# Mutating a minibinder against an ABC transporter subunit

The target is the ATP-binding protein of an ABC transporter from Paucilactobacillus, or possibly one domain of it.

Target sequence: MAQVKLTQITKVVNGKILFEAPNLTAHTGEIVGIIGNNGAGKTTLMKIIANQDPDFDGQRLVQGSVVLVRQVNPLVDQSGGQTTITNIRTALAQHAAILILDEPTANLDEEHQDWLIGQLRHFAGLVLLISHDQHLLKQVATKIWSVSNHAYQQFDGGLTEFERLNNQNQASQFREYQR

Starting minibinder, 67 residues: DTFILTYNRKGKSFVKEVDEDQEPTTKPFEDGDLRVTFEVERDEDGDLNIYVEIDDDGDVRRYRVLQ

Predicted structure:
């Protein structure tokens, strides 16, 4: 069984709040898409969950083993796609309760992206997925953690529904303004 | 299954490991003016309820950390 609960998390870098995460939850069987601008602290939040960054305030509950697969650095490994696949296969073989993937499709062709989608859909535990790849997220994410204006918010649904709700809210705000 | 509970504040870290299959225990941690207690209880349905109580030099706050 896998569980993550983050309560009143505050991360400060250089005297400034990088982000706050007041209430984030994730459980076995979910695939959480983590979205937001570069530099908003997405990788840092994953390191907090993986117990690799102790410099935060707040409460963290983690149930289950955690494996974090970092994005491959193309300046160090020119065969980045094959290295990415190997790292993911190695992580899957560990049978961790919680699998964290940081931009896993950055160096993957379409065939290997389809392979990854299949692996994630059949993963028995909890997946936390940082990605800007909207196709990947629409295919696999069941929950969204979105960071904007230094604050995380949770949406209990996939990316398609998240975008539809945002469009409805914008339309509703426009009609309310004109009344 | 085992839960790892962490409460971090003012550069101090308080960690408790809770075994879901065993009788829950409660033990306070003290470091300077902070006293931190992880309270682990089972409700009438047998589900775990976990709280953290923070006593900061007499300023006591209590948070629920497991749903």
């Amino acid at each position: 069984m896998a569980q993550v609960k983050l309560t009143q998390i505050t991360k400060v870098v250089n005297g400034k709040i990088l982000f706050e995460a007041p209430n984030l939850t994730a459980h076995t069987g979910e695939i959480v898409g983590i979205i937001g601008n570069n530099g908003a602290g997405k990788t840092t939040l994953m390191k907090i969950i993986a117990n690799q960054d102790p410099d935060f305030d707040g409460q963290r509950l983690v149930q289950g083993s955690v494996v974090l697969v970092r994005q491959v650095n193309p300046l160090v490994d020119q065969s980045g796609g094959q290295t990415t696949i190997t790292n993911i296969r190695t992580a899957l073989a560990q049978h961790a309760a919680i699998l964290i993937l940081d931009e896993p499709t950055a160096n993957l062709d379409e065939e290997h992206q389809d392979w990854l989608i299949g692996q994630l859909r059949h993963f028995a535990g909890l997946v936390l997925l940082i990605s800007h790849d909207q196709h990947l997220l629409k295919q696999v994410a069941t929950k969204i953690w979105s960071v904007s204006n230094h604050a995380y918010q949770q949406f209990d649904g996939g990316l398609t529904e998240f975008e539809r709700l945002n469009n409805q809210n914008q339309a509703s705000q426009f009609r309310e303004y004109q009344r | 299954d085992t839960f790892i509970l962490t409460y971090n504040r003012k550069g101090k870290s308080f960690v408790k490991e809770v075994d879901e299959d065993q009788e829950p225990t409660t033990k306070p941690f003290e470091d300077g003016d902070l006293r931190v207690t992880f309270e682990v209880e089972r409700d009438e349905d047998g589900d775990l309820n976990i709280y953290v109580e923070i006593d900061d030099d007499g300023d006591v706050r209590r948070y629920r950390v497991l749903q």

The site centers on the target's strand Q59 to Q63, its flanking loops, and nearby strand residues Q3, K5 and T7. All structures and binding outcomes here are predictions from modeled complexes, not measurements. Each variant is made from, and compared with, the best design so far, called the template.

## F3->Y + Y7->F

These mutations swap two aromatic residues in the binder's first strand. The starting design has no reliable docked position, so their original contacts are unknown. Does this variant show enhanced predicted affinity?

Prediction: Yes, enhanced. The binder now docks, with its Y3 against target L61 and Q63 and its F7 against target Q59. Either mutation could be responsible, and both enter the template.

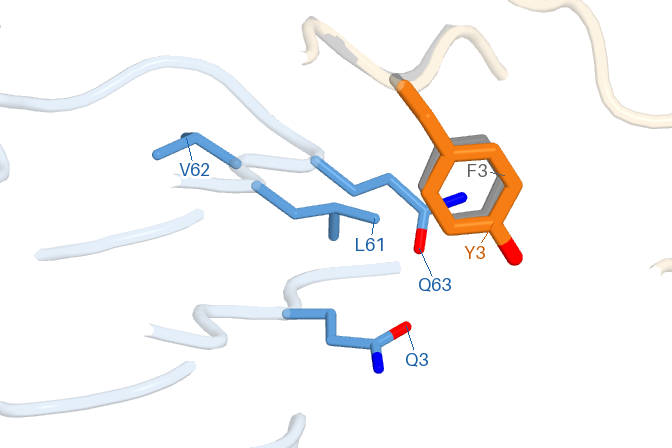
F3->Y near target Q3, L61, V62 and Q63, with the old side chain gray, the new one orange and target residues blue. Throughout, dashed lines are the polar contacts of just the one model drawn; only those that persist from model to model count as bonds in the text.

## Y3->Q + I4->W

Binder Y3 rests on target L61 and Q63, while binder I4 shares a backbone hydrogen bond with target V62. Is replacing both beneficial, detrimental or neutral?

Prediction: Strongly detrimental. The model can no longer place the binder with confidence. Losing one ring or fitting in a bulkier one next door could each be the cause.

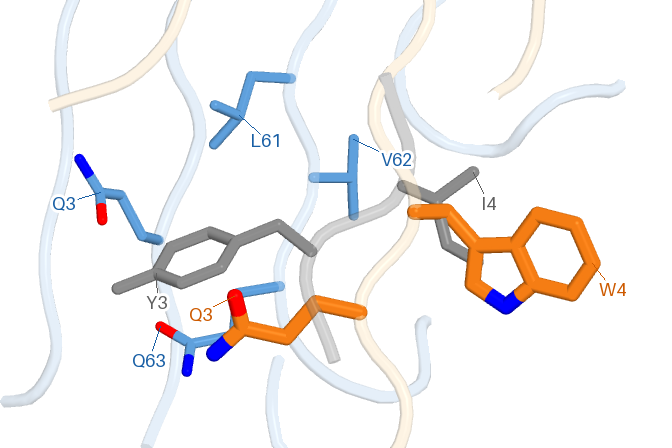
Y3->Q + I4->W overlaid on the template's pose, near target L61, V62 and Q63.

## N8->D

Binder N8, in the first strand, hydrogen-bonds to the backbone of target P54, leans on F56 and pairs backbones with G58. Would aspartate tighten or loosen the modeled grip?

Prediction: Loosen it greatly. No convincing complex remains. Aspartate's side chain cannot donate a hydrogen bond, and it brings a negative charge near target D57, probably an unwelcome place for one.

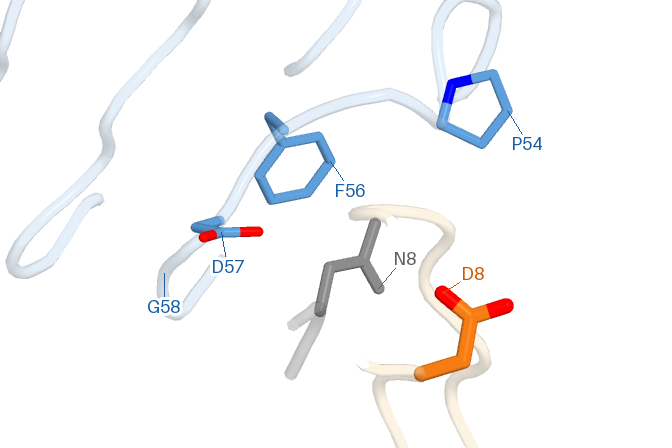
N8->D overlaid on the template's pose, near target P54, F56, D57 and G58.

## Y3->Q

Here glutamine alone replaces the binder tyrosine that covers target L61 and Q63. Is predicted binding up, down or flat?

Prediction: Far down. This mutation is enough to leave the binder without a dependable pose. A flexible, polar side chain likely covers the target's leucine poorly compared with a broad ring.

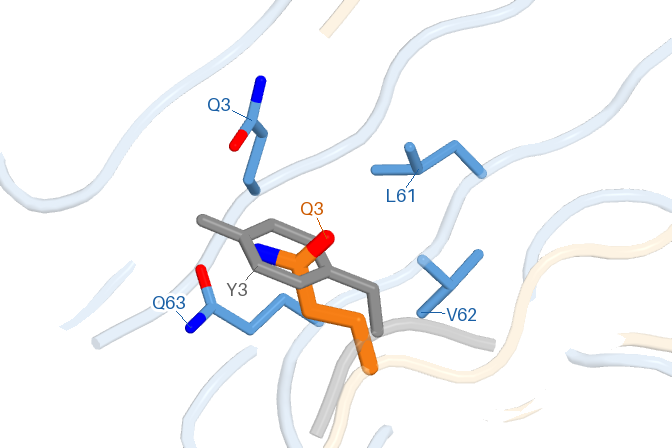
Y3->Q overlaid on the template's pose, near target L61, V62 and Q63.

## V65->L

Binder V65, in the sixth strand, only grazes target K5, Q59 and L61. Does leucine enhance computed affinity over the template?

Prediction: Yes, enhanced. Binder L65 settles against target Q59, probably helped by its longer reach. Binder E20 loses a hydrogen bond to target Q63, and binder L66 loses contact with target L61, but the mutation comes out ahead and is kept.

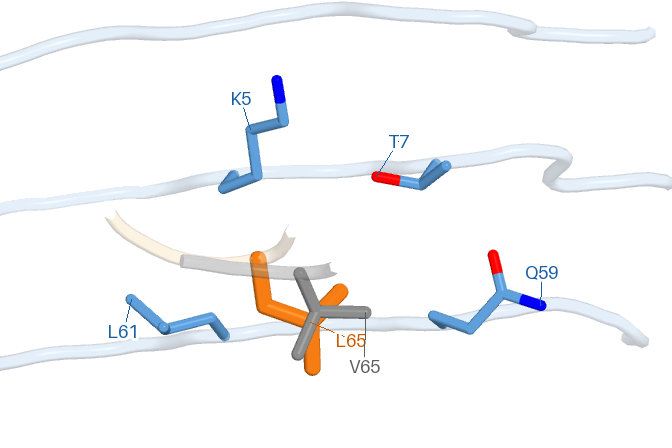
V65->L beside target K5, T7, Q59 and L61.

## K10->R + D55->E

Binder K10, in a loop, makes a backbone hydrogen bond to target D57. Binder D55, in the fifth strand, has no lasting target contact. Is this charge-preserving pair beneficial, detrimental or neutral?

Prediction: Beneficial. Binder R10 keeps the same bond and E55 still makes no stable contact, so the interface offers no clear explanation. Both mutations are carried forward.

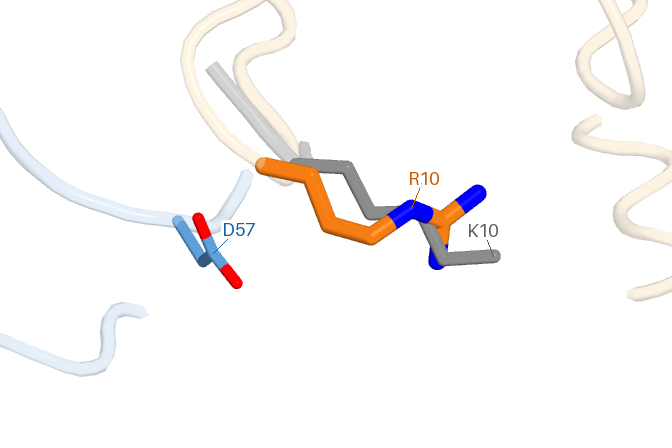
K10->R beside target D57.

## V52->L

Binder V52, in the fifth strand, sits against target Q59. Would the larger leucine tighten or loosen the predicted hold?

Prediction: Loosen it. Leucine still meets target Q59, but binder Y63 loses its contact with target T7. The added bulk may nudge neighboring side chains out of place.

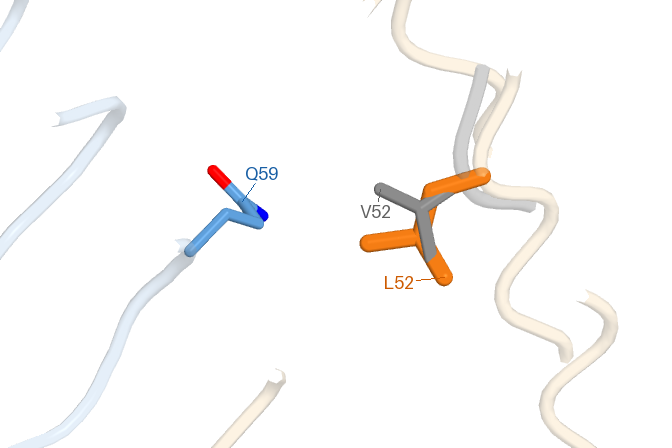
V52->L beside target Q59.

## T2->P

Binder T2, in the loop before the first strand, brushes target V62, Q63 and G64. Up, down or flat: where does modeled binding go with proline?

Prediction: Up. Proline touches just as lightly, but binder D1 gains a backbone hydrogen bond to target Q63 and contact with G64. Binder E20 regains its bond to target Q63, while binder V52 slips off target Q59. Proline's rigidity may steady the chain's end, and it joins the template.

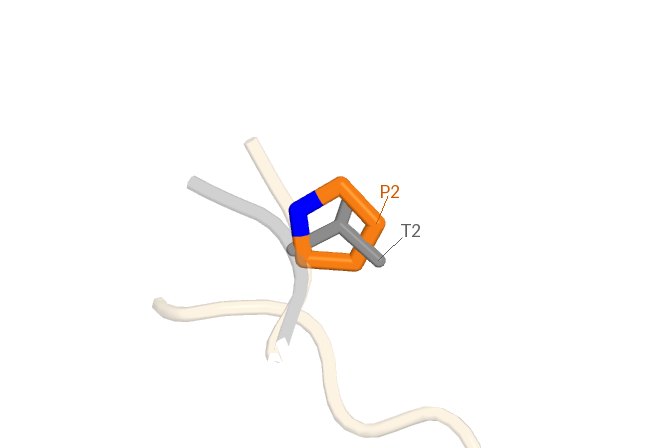
T2->P, with no target residue close enough to draw.

## Y3->Q + L65->Y

This variant removes the ring at binder Y3, which lies on target L61 and Q63, and adds one at binder L65, which meets target Q59. Is predicted affinity enhanced?

Prediction: No, greatly diminished. The binder's placement becomes uncertain. Y3->Q did the same alone in an earlier template, so this says little about tyrosine at position 65.

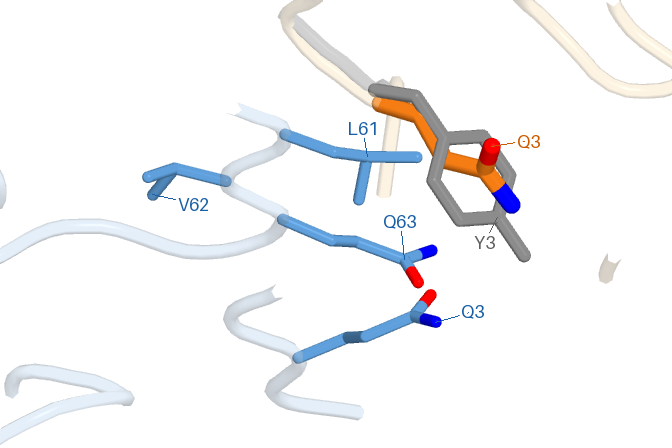
Y3->Q from this pair, overlaid on the template's pose near target L61, V62 and Q63.

## L5->A + F7->Y

In the binder's first strand, L5 presses on target L61, and F7 on target G58 and Q59. Which label fits these mutations: beneficial, detrimental or neutral?

Prediction: Detrimental. Alanine scarcely reaches target R60 and L61, while tyrosine keeps the old ring's contacts. Binder R64 gains a backbone hydrogen bond to target K5, and binder L65 and L66 reach target L61, without making up the loss. Reduced hydrophobic packing is a plausible cause, though the added hydroxyl could also matter.

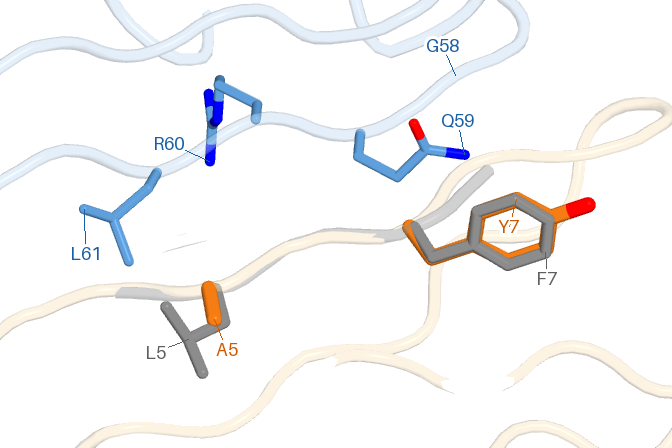
L5->A + F7->Y beside target G58, Q59, R60 and L61.

## Y3->L

Leucine puts a nonaromatic, hydrophobic side chain where binder Y3 meets target L61 and Q63. Would it tighten or loosen the computed grip?

Prediction: Loosen it. Leucine touches the same two residues and, unlike glutamine, preserves docking. Hydrophobic contact seems to do part of the job, with tyrosine's broader face doing it better.

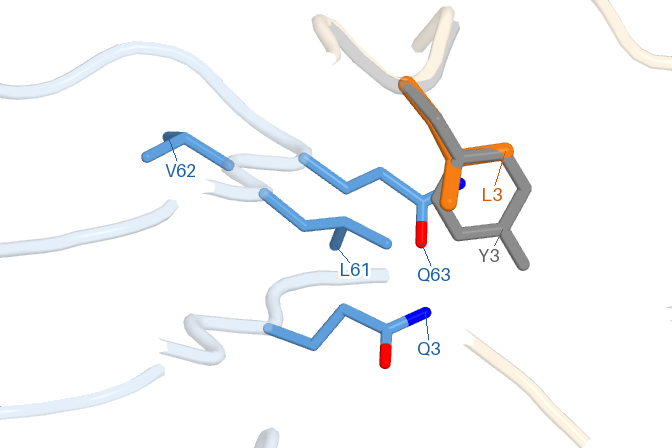
Y3->L beside target Q3, L61, V62 and Q63.

## N8->L

Binder N8, which contacts target P54, F56 and G58, becomes a nonpolar residue of similar size. Is expected binding up, down or flat?

Prediction: Sharply down. The model finds no trustworthy arrangement. Despite the nearby ring of target F56, a branched, greasy side chain probably fits badly against this loop's polar backbone.

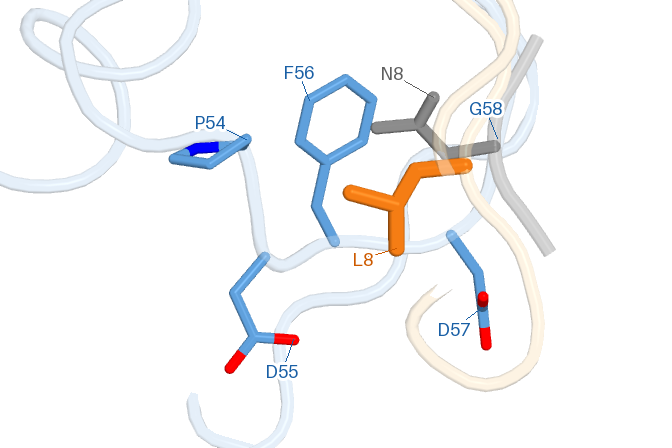
N8->L overlaid on the template's pose, near target P54 through G58.

## L65->K

Binder L65, resting on target Q59, becomes a positively charged lysine. Does this variant show enhanced modeled affinity?

Prediction: No, much diminished. Lysine only skims target K5 and L61, and binder Y63 loses contact with target T7 and Q8. Lost packing on target Q59 and repulsion from target K5 may both contribute.

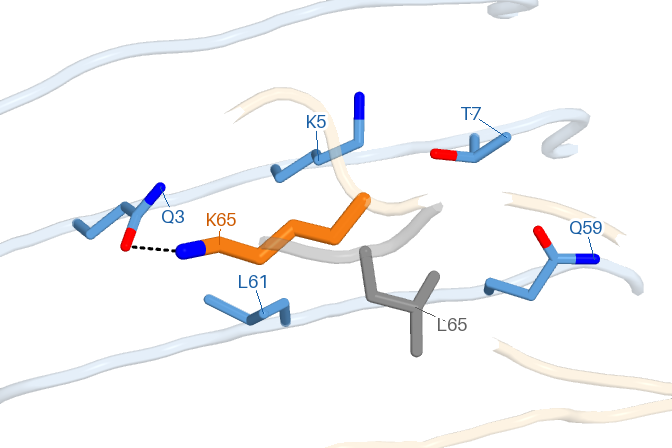
L65->K beside target K5, T7, Q59 and L61.

## N8->S

Serine is a shorter, uncharged polar substitute for binder N8, whose side chain bonds to the backbone of target P54. Is it beneficial, detrimental or neutral?

Prediction: About neutral. Serine loses that bond but keeps the contact with target F56 and the backbone pairing with G58. The P54 bond thus looks dispensable, suggesting that aspartate suffers from its charge and leucine from its nonpolar bulk. The template retains N8.

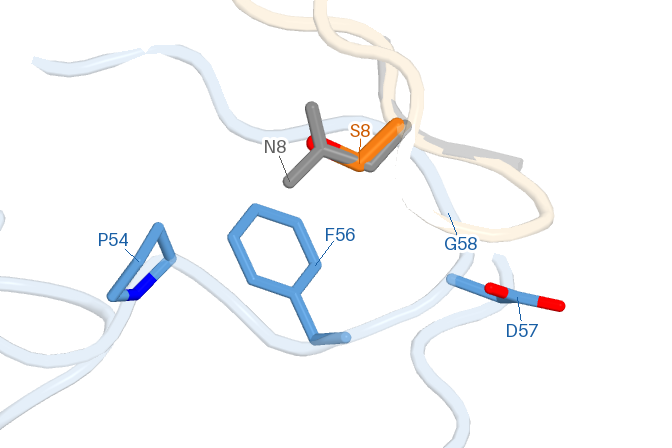
N8->S beside target P54, F56, D57 and G58.

## P28->K

Binder P28 lies in the third strand and makes no persistent contact with the target. Would lysine tighten or loosen the predicted grip?

Prediction: Tighten it. Lysine has no steady partner on the target either, so contacts do not explain the gain. Replacing proline restores a backbone NH, which may steady the binder's own sheet. The mutation is kept.

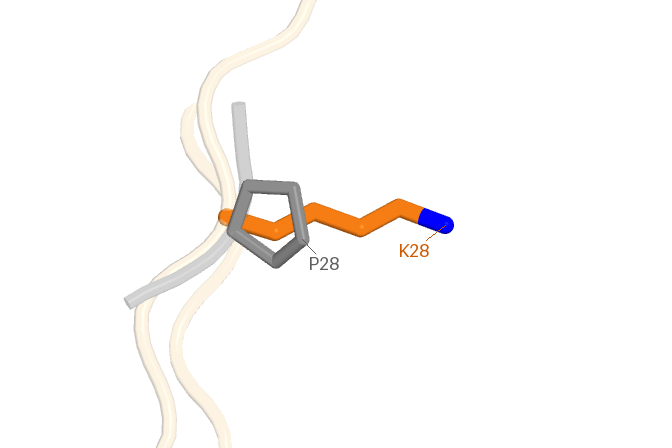
P28->K, with no target residue near enough to show.

## The final design and what the target wants

The best design carries T2->P + F3->Y + Y7->F + K10->R + P28->K + D55->E + V65->L. It is predicted to bind far better than the start, with a confidently modeled interface.

Final sequence: DPYILTFNRRGKSFVKEVDEDQEPTTKKFEDGDLRVTFEVERDEDGDLNIYVEIEDDGDVRRYRLLQ

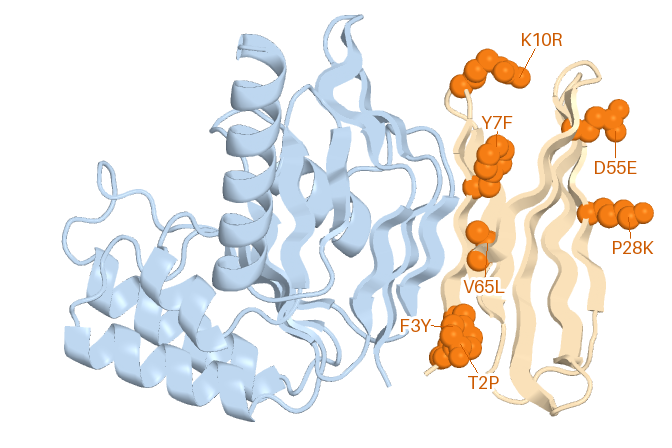
The final complex, with the target pale blue, the binder pale orange and side chains that differ from the start as orange spheres.

The predictions favor a binder that extends the target's sheet, with binder I4, T6 and N8 pairing backbones with target V62, R60 and G58. Between them, binder Y3 and L5 cover target L61, and binder F7 lies over target G58 and Q59. Position 3 prefers tyrosine to leucine and especially to glutamine, while L5 and F7 are supported only by paired mutations. Position 8 suits a small, uncharged polar side chain, either asparagine or serine.

Binder V52, Y63 and L65 also gather around target Q59, where size appears to matter: leucine is favored over valine at 65, and valine over leucine at 52. Beyond the main contacts, the models prefer proline at binder position 2, in a loop, but lysine over proline at 28, in a strand.

Above all, the predictions argue against glutamine at binder position 3, aspartate or leucine at 8, and lysine at 65.